Scientist: The target is an MBL fold metallo-hydrolase from Bacteroidaceae: MKIKKFEFNMFPVNCYVLSDETKEAVIIDAGCFYEEEKQALKRYIDSNNLTVKHLLNTHLHLDHIFGNPFLLQEYGLKAEANQADEFWLEQAPAQSRMFGFQLPEAPVPLGKYICDGDIITF

The starting binder is a nanobody, numbered sequentially along its chain: EVQLVESGGGLVQPGGSLRLSCAASGRSISTYVMGWFRQAPGQEREFVALISWNGRKIDYSDSAKGRFTISRDNAKNTVYLQMNSLKPEDTGVYFCAAITSFDGFDFYWGQGTQVTVSS

A model of the two together, with the target as the first chain:
């Protein structure tokens, strides 16, 4: 198991990329906001030939989801998170406008709900 | 719980400079992202500048880049905005904000200080 940690955005948020010798990977909290941060994450995935199986969010606050649209566009990934946090996605467009960046006016929907104690295998 | 009081606004000619201050009380700003926002009459409040809790990351709106400088002094619990080369379109009420995502994504606002750039 290899763990790559990135520190993204202004707050900042830790993003983790978990991978193993199969080249399958899980991304946790893709907070990449700046273009350089997005490209750093993309380069790591691509240069290590990783296949990302899951994009997980521990929280759906704006700073934890900045990179979710980018990962959807680049890799077709949809975030998986606790349903109790889903309401934060509805607030994200208004909050993002305060920081001068563009998110889709409609929230990017979750691909799957997860619960505390769930086991994610890849 | 954090209270923010802005000062340093006023009337200035185009091309002039102003230095805004934001004094915080009630809680230390050392764990907050701090920012300056502004609101012109009839407009939504808009982003001007942000600075991370330790000062290592700084971001500006396109209109502020190259003319404005945000800084913070955590020991004095204060945030500053140095505004140079002011233009009439910079006119508005400038608000200091303390921003946290610890328990939700929250903004704490000051009451604002008026900046007017006019001949």
């Amino acid at each position: 198991m290899k763990i790559k940690k990135f520190e993204f955005n202004m707050f900042p948020v830790n993003c983790y990329v978990l991978s193993d010798e199969t080249k399958e990977a899980v991304i946790i909290d893709a907070g990449c906001f700046y273009e350089e941060e997005k490209q750093a994450l993309k380069r790591y995935i691509d240069s290590n030939n990783l296949t990302v199986k899951h994009l997980l969010n521990t929280h759906l606050h704006l700073d934890h989801i900045f990179g979710n649209p980018f990962l959807l566009q680049e890799y077709g990934l949809k975030a998986e998170a606790n349903q109790a946090d889903e309401f934060w996605l509805e607030q994200a467009p208004a909050q993002s406008r305060m920081f001068g960046f563009q998110l889709p006016e409609a929230p990017v929907p979750l691909g799957k709900y997860i619960c505390d104690g769930d086991i994610i295998t890849f | 719980e954090v209270q923010l009081v802005e000062s340093g606004g006023g009337l200035v000619q185009p091309g002039g400079s102003l230095r805004l201050s934001c004094a915080a009380s009630g809680r230390s700003i050392s764990t907050y992202v701090m920012g300056w926002f502004r609101q012109a009459p009839g407009q939504e409040r808009e982003f001007v500048a942000l600075i991370s809790w330790n000062g290592r990351k700084i971001d500006y709106s396109d209109s502020a880049k190259g003319r404005f400088t945000i800084s913070r002094d955590n020991a004095k619990n204060t945030v500053y905005l140095q505004m140079n080369s002011l233009k009439p379109e910079d006119t508005g009420v400038y608000f200091c904000a303390a921003i946290t995502s610890f328990d939700g994504f929250d903004f704490y606002w000051g009451q604002g200080t008026q900046v007017t750039v006019s001949s």

Colleague: Every structure here, and every gain, loss or tie in binding, is computed rather than measured.

Scientist: The first trial is S101->R in the binder's CDR3. The serine hydrogen-bonds to target D63 and, through its backbone, to target H61. Say whether the edit raises predicted binding.

Colleague: It doesn't; it lowers it, so S101 stays. No reliable bound arrangement emerges. Arginine could complement the charge of target D63, but is probably too long for this spot.

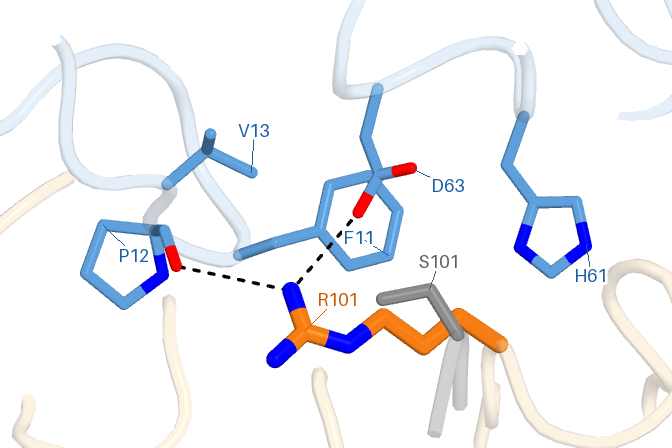
Binder edit S101->R near target H61 and D63, with the old side chain gray, the new one orange and target residues blue. Dashes in these pictures mark polar contacts in a single prediction; some don't hold up in repeat predictions, and the text doesn't count them.

Scientist: In CDR2, binder L50 rests against target M10 and F99. Good or bad for predicted binding: L50->R?

Colleague: Good, and it joins the working design. R50 hydrogen-bonds to the backbone of target F99 and lies against target F101. Binder F47, W53 and K57 gain contacts with target G100, P12 and Y34 respectively, while K57 lets go of target N9 and M10. Arginine's long reach and hydrogen-bonding tip seem to suit the target's loop.

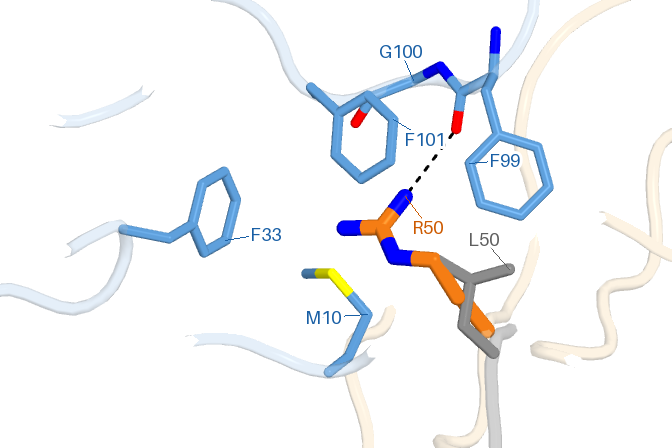
Binder edit L50->R, with target M10, F99 and F101.

Scientist: Binder I99, in CDR3, touches target F11. Does I99->R bring stronger predicted binding than the working design's?

Colleague: No, modelled binding weakens sharply, and the complex becomes uncertain. Burying a charge against a phenyl ring is probably costly.

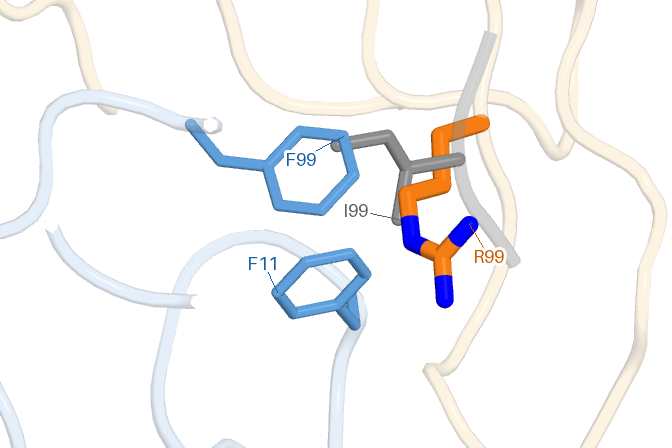
Binder edit I99->R, with target F11 and F99.

Scientist: Binder D59, in CDR2, leans on target Y34 and hydrogen-bonds to it. Say whether D59->G raises computed binding.

Colleague: It doesn't; it lowers it greatly, leaving no trustworthy structure. Glycine has no side chain to engage the tyrosine, and may also loosen the binder's backbone.

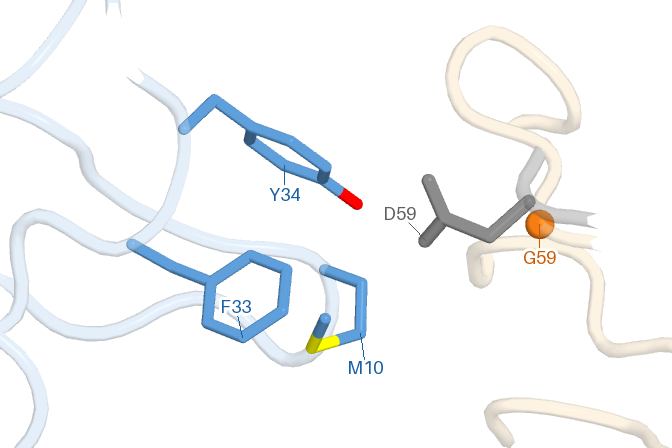
Binder edit D59->G, with target F33 and Y34.

Scientist: Binder R50 holds the backbone of target F99 and touches target F101. Is R50->W good or bad in the prediction?

Colleague: Very bad, and the binder cannot be placed reliably. A rigid, bulky indole presumably cannot reach that backbone as flexible arginine does.

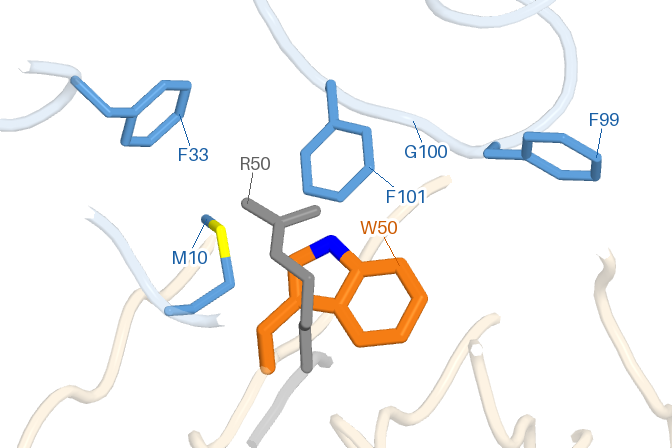
Binder edit R50->W, with target F99, G100 and F101.

Scientist: Binder G104, in CDR3, only grazes target H61 and W88. Is G104->D expected to bind more strongly than the working design?

Colleague: No; predicted binding is about level, and G104 stays. The aspartate just brushes target W88, and binder S101 loses its hydrogen bond to target D63. Lying at the rim may make this position tolerant.

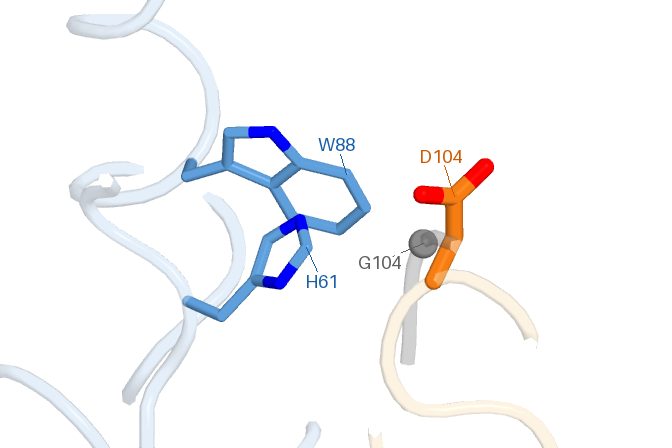
Binder edit G104->D, with target H61 and W88.

Scientist: Say whether R50->Y, replacing the binder's link to target F99 and F101, raises predicted binding.

Colleague: It doesn't; it lowers it steeply, with no dependable complex. Tyrosine can donate a hydrogen bond, but its ring probably holds the donor in the wrong place.

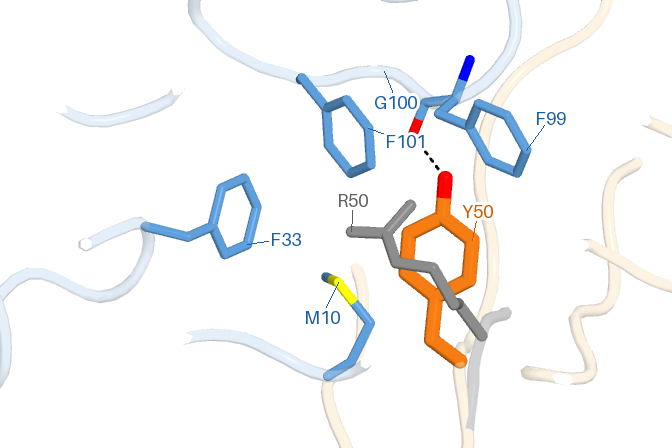
Binder edit R50->Y, with target F99, G100 and F101.

Scientist: Binder F105, in CDR3, nestles among target F11, H61, L62, D63 and W88. Good or bad for modelled binding: F105->W?

Colleague: Good, so the working design now carries R50 and W105. Tryptophan keeps those neighbours, reaches target Q95 and F99, and hydrogen-bonds to Q95. The larger ring likely fills the site better, and its NH offers a donor that phenylalanine lacks.

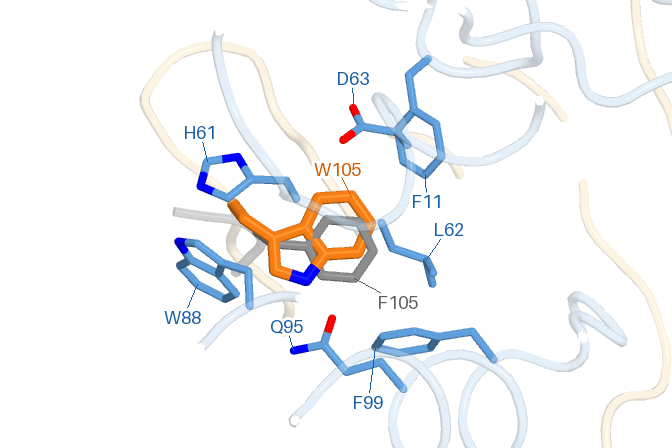
Binder edit F105->W, with target F11, L62, W88, Q95 and F99.

Scientist: Binder R50 still engages target F99 and F101. Does R50->H give stronger predicted binding than this new working design?

Colleague: No, it comes out weaker. Histidine still touches target F101 but loses the bond to the F99 backbone, probably because it is too short.

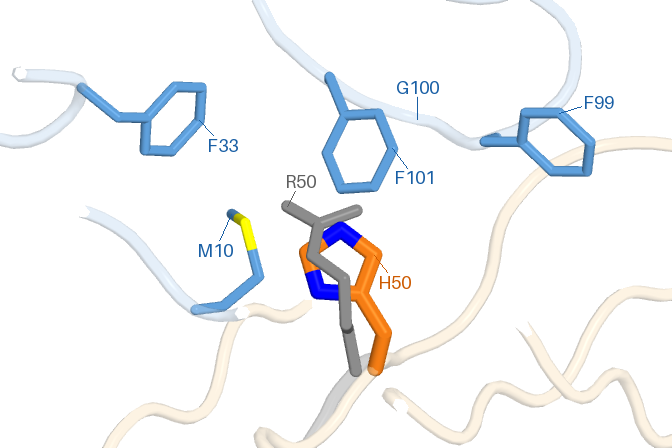
Binder edit R50->H, with target F99, G100 and F101.

Scientist: Binder F107, in CDR3, sits against target F99. Say whether F107->L raises computed binding.

Colleague: It doesn't; it lowers it. Leucine still meets target F99, but the binder's framework W109 loses target M98 and F99, and binder W105 no longer presses against target Q95. The aromatic ring may help seat its neighbours.

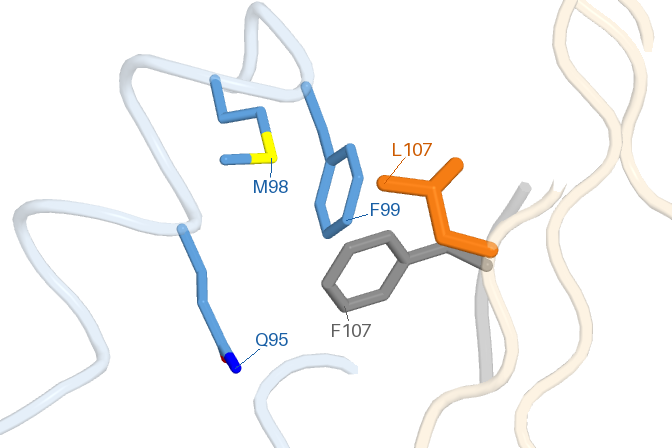
Binder edit F107->L, with target Q95, M98 and F99.

Scientist: D59->Q replaces the binder's hydrogen-bond partner for target Y34. Good or bad for predicted binding?

Colleague: Very bad, with no clear bound arrangement. Since glycine also fares poorly, the tyrosine seems to favor aspartate's short reach, its charge, or both.

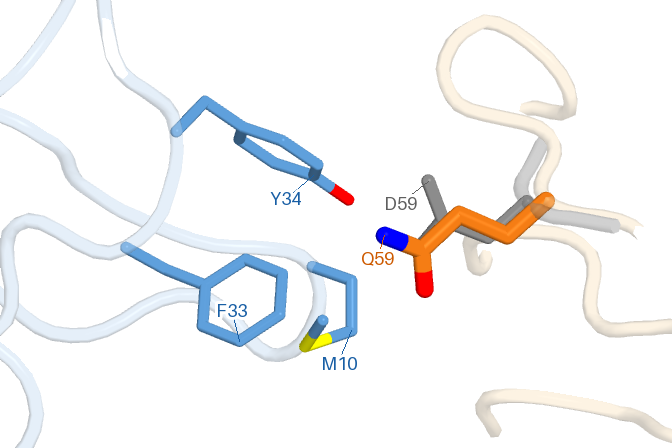
Binder edit D59->Q, with target F33 and Y34.

Scientist: Binder S101 hydrogen-bonds to target D63. Does S101->Y strengthen modelled binding over the working design?

Colleague: No, it weakens it. Tyrosine finds no lasting contact, binder W53 loses target P12, and binder W105 loses target Q95. As with arginine here, a large side chain probably crowds a spot suited to a small one.

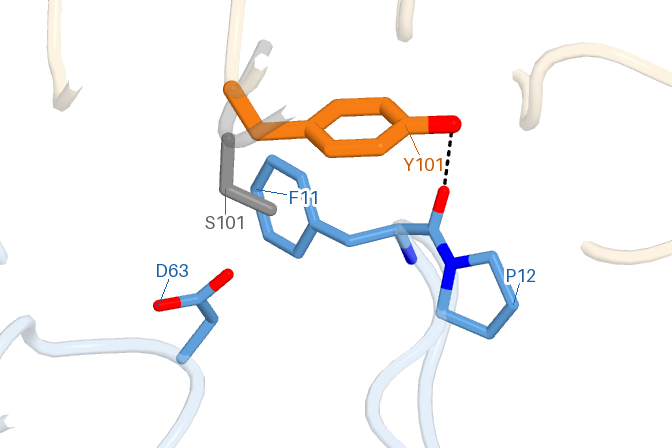
Binder edit S101->Y, with target F11, P12 and D63.

Scientist: R50->L restores the binder's original leucine where arginine meets target F99 and F101. Say whether that raises predicted binding.

Colleague: It doesn't; it lowers it greatly, and the binder's placement becomes uncertain. Leucine's side chain cannot make the hydrogen bond, which likely contributes. The contacts don't explain why the starting design could settle onto the target with leucine while this one cannot.

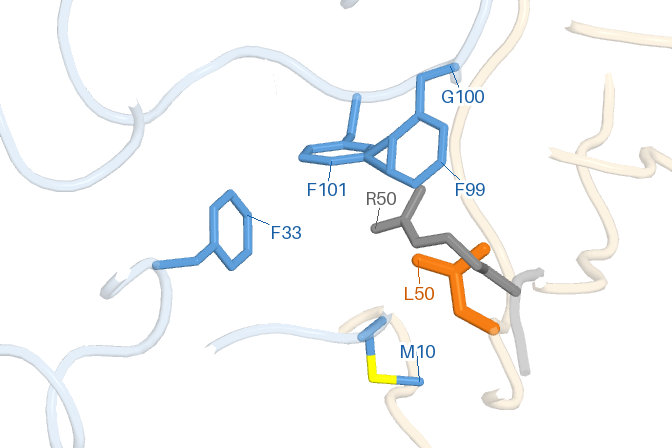
Binder edit R50->L, with target M10, F99 and F101.

Scientist: Binder W105 spans target F11, H61, L62, D63, W88, Q95 and F99. Good or bad for computed binding: W105->N?

Colleague: Bad. Asparagine holds no consistent contact, and binder S101 loses its bond to target D63. Binder F102 now meets target F11, L62 and D63, but apparently cannot make up for the missing indole.

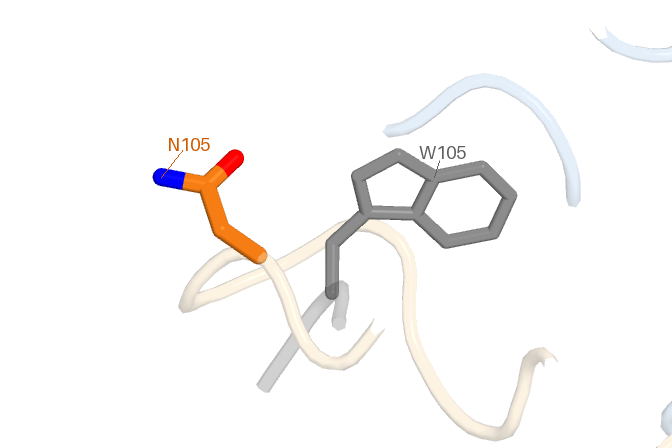
Binder edit W105->N, with the old binder laid onto the new pose and no target residue close enough to draw.

Scientist: R50->K keeps the binder's positive charge where arginine engages target F99 and F101. Is it predicted to bind more strongly than the working design?

Colleague: No, far more weakly. Lysine touches target M10 and F101 and hydrogen-bonds to the backbone of target G100 instead of F99. Binder K57 regains target M10, while binder D59 stops leaning on target Y34. Charge alone seems insufficient; the geometry of the bond probably matters.

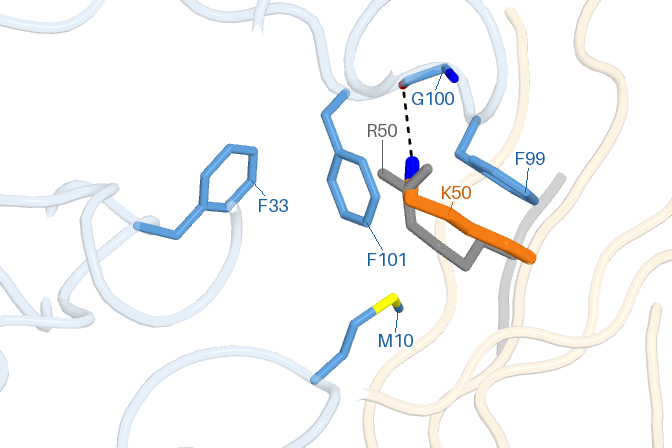
Binder edit R50->K, with target M10, F99, G100 and F101.

Scientist: R50->N puts a small amide in place of the binder arginine that reaches the backbone of target F99. Say whether it raises modelled binding.

Colleague: It doesn't; it lowers it sharply, and no credible complex forms. Asparagine has a donor, but likely lacks the length to bridge the gap.

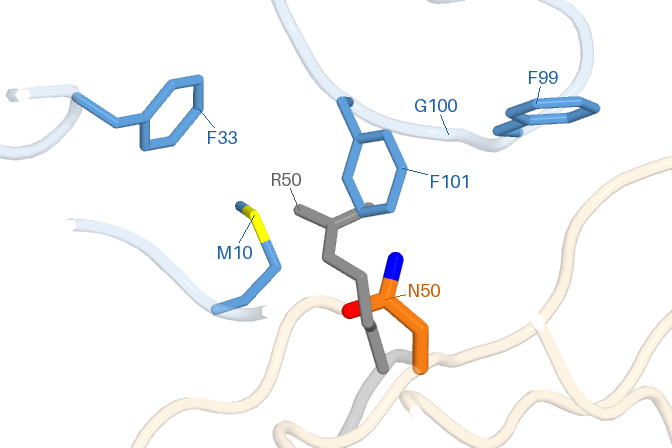
Binder edit R50->N, with target F99, G100 and F101.

Scientist: F107->M swaps the binder's ring against target F99 for a flexible chain. Good or bad for predicted binding?

Colleague: Bad. Methionine keeps that contact, but binder W109 again loses target M98 and F99. As with leucine, being hydrophobic appears not to be enough.

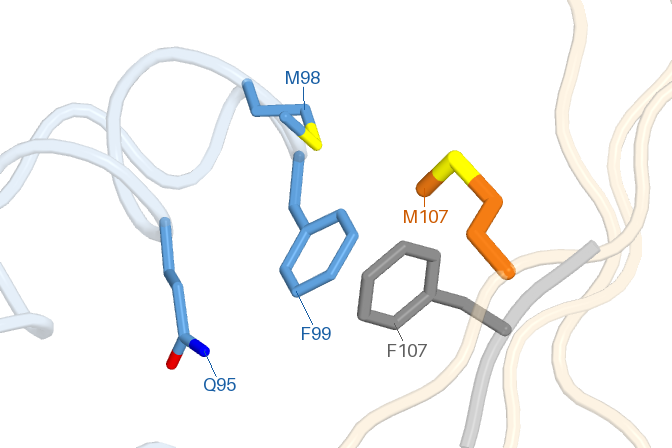
Binder edit F107->M, with target Q95, M98 and F99.

Scientist: F107->W enlarges that same ring beside target F99. Does it bring stronger predicted binding than the working design's?

Colleague: Yes, stronger binding is expected, and the edit is kept. W107 touches target Q95 and M98 as well as F99. Its broad, flat face probably covers more of this helix.

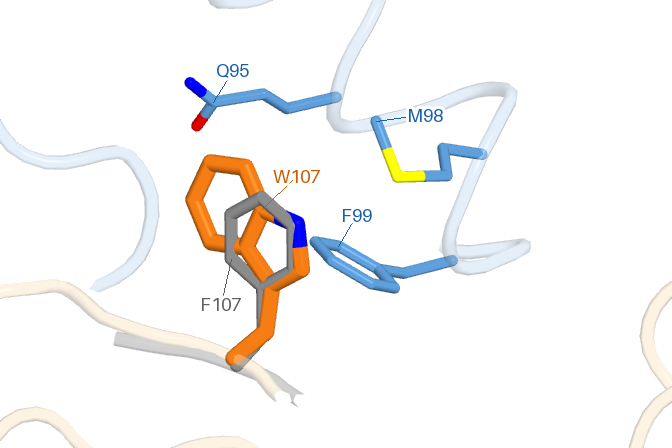
Binder edit F107->W, with target Q95, M98 and F99.

Scientist: Which design is best overall?

Colleague: The one carrying L50->R, F105->W and F107->W. It is predicted to bind far better than the start, with a confidently modelled interface: EVQLVESGGGLVQPGGSLRLSCAASGRSISTYVMGWFRQAPGQEREFVARISWNGRKIDYSDSAKGRFTISRDNAKNTVYLQMNSLKPEDTGVYFCAAITSFDGWDWYWGQGTQVTVSS

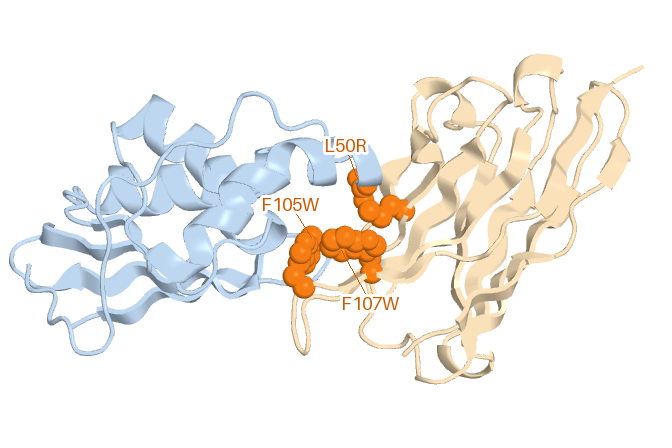
The whole final complex, with the target pale blue, the binder pale orange and the side chains that differ from the start as orange spheres.

Scientist: What does this target want from a binder?

Colleague: The predictions favor large aromatic side chains in CDR3. Binder W105 sits among target F11, H61, L62, D63 and W88 and hydrogen-bonds to Q95. Binder W107 covers target Q95, M98 and F99, with framework W109 alongside. At binder position 50 they favor arginine, the only residue tried there that is seen bonding to the backbone of target F99.

They also favor keeping the binder's hydrophobic I99 against target F11 and F99, its short, acidic D59 at target Y34, and its small, polar S101 at target D63. Binder position 104 tolerates aspartate without benefit. On the binder, they argue against a positive charge at 99, bulk at 101, non-aromatic replacements at 105 or 107, and replacing D59 or R50, even when lysine preserves the arginine's charge.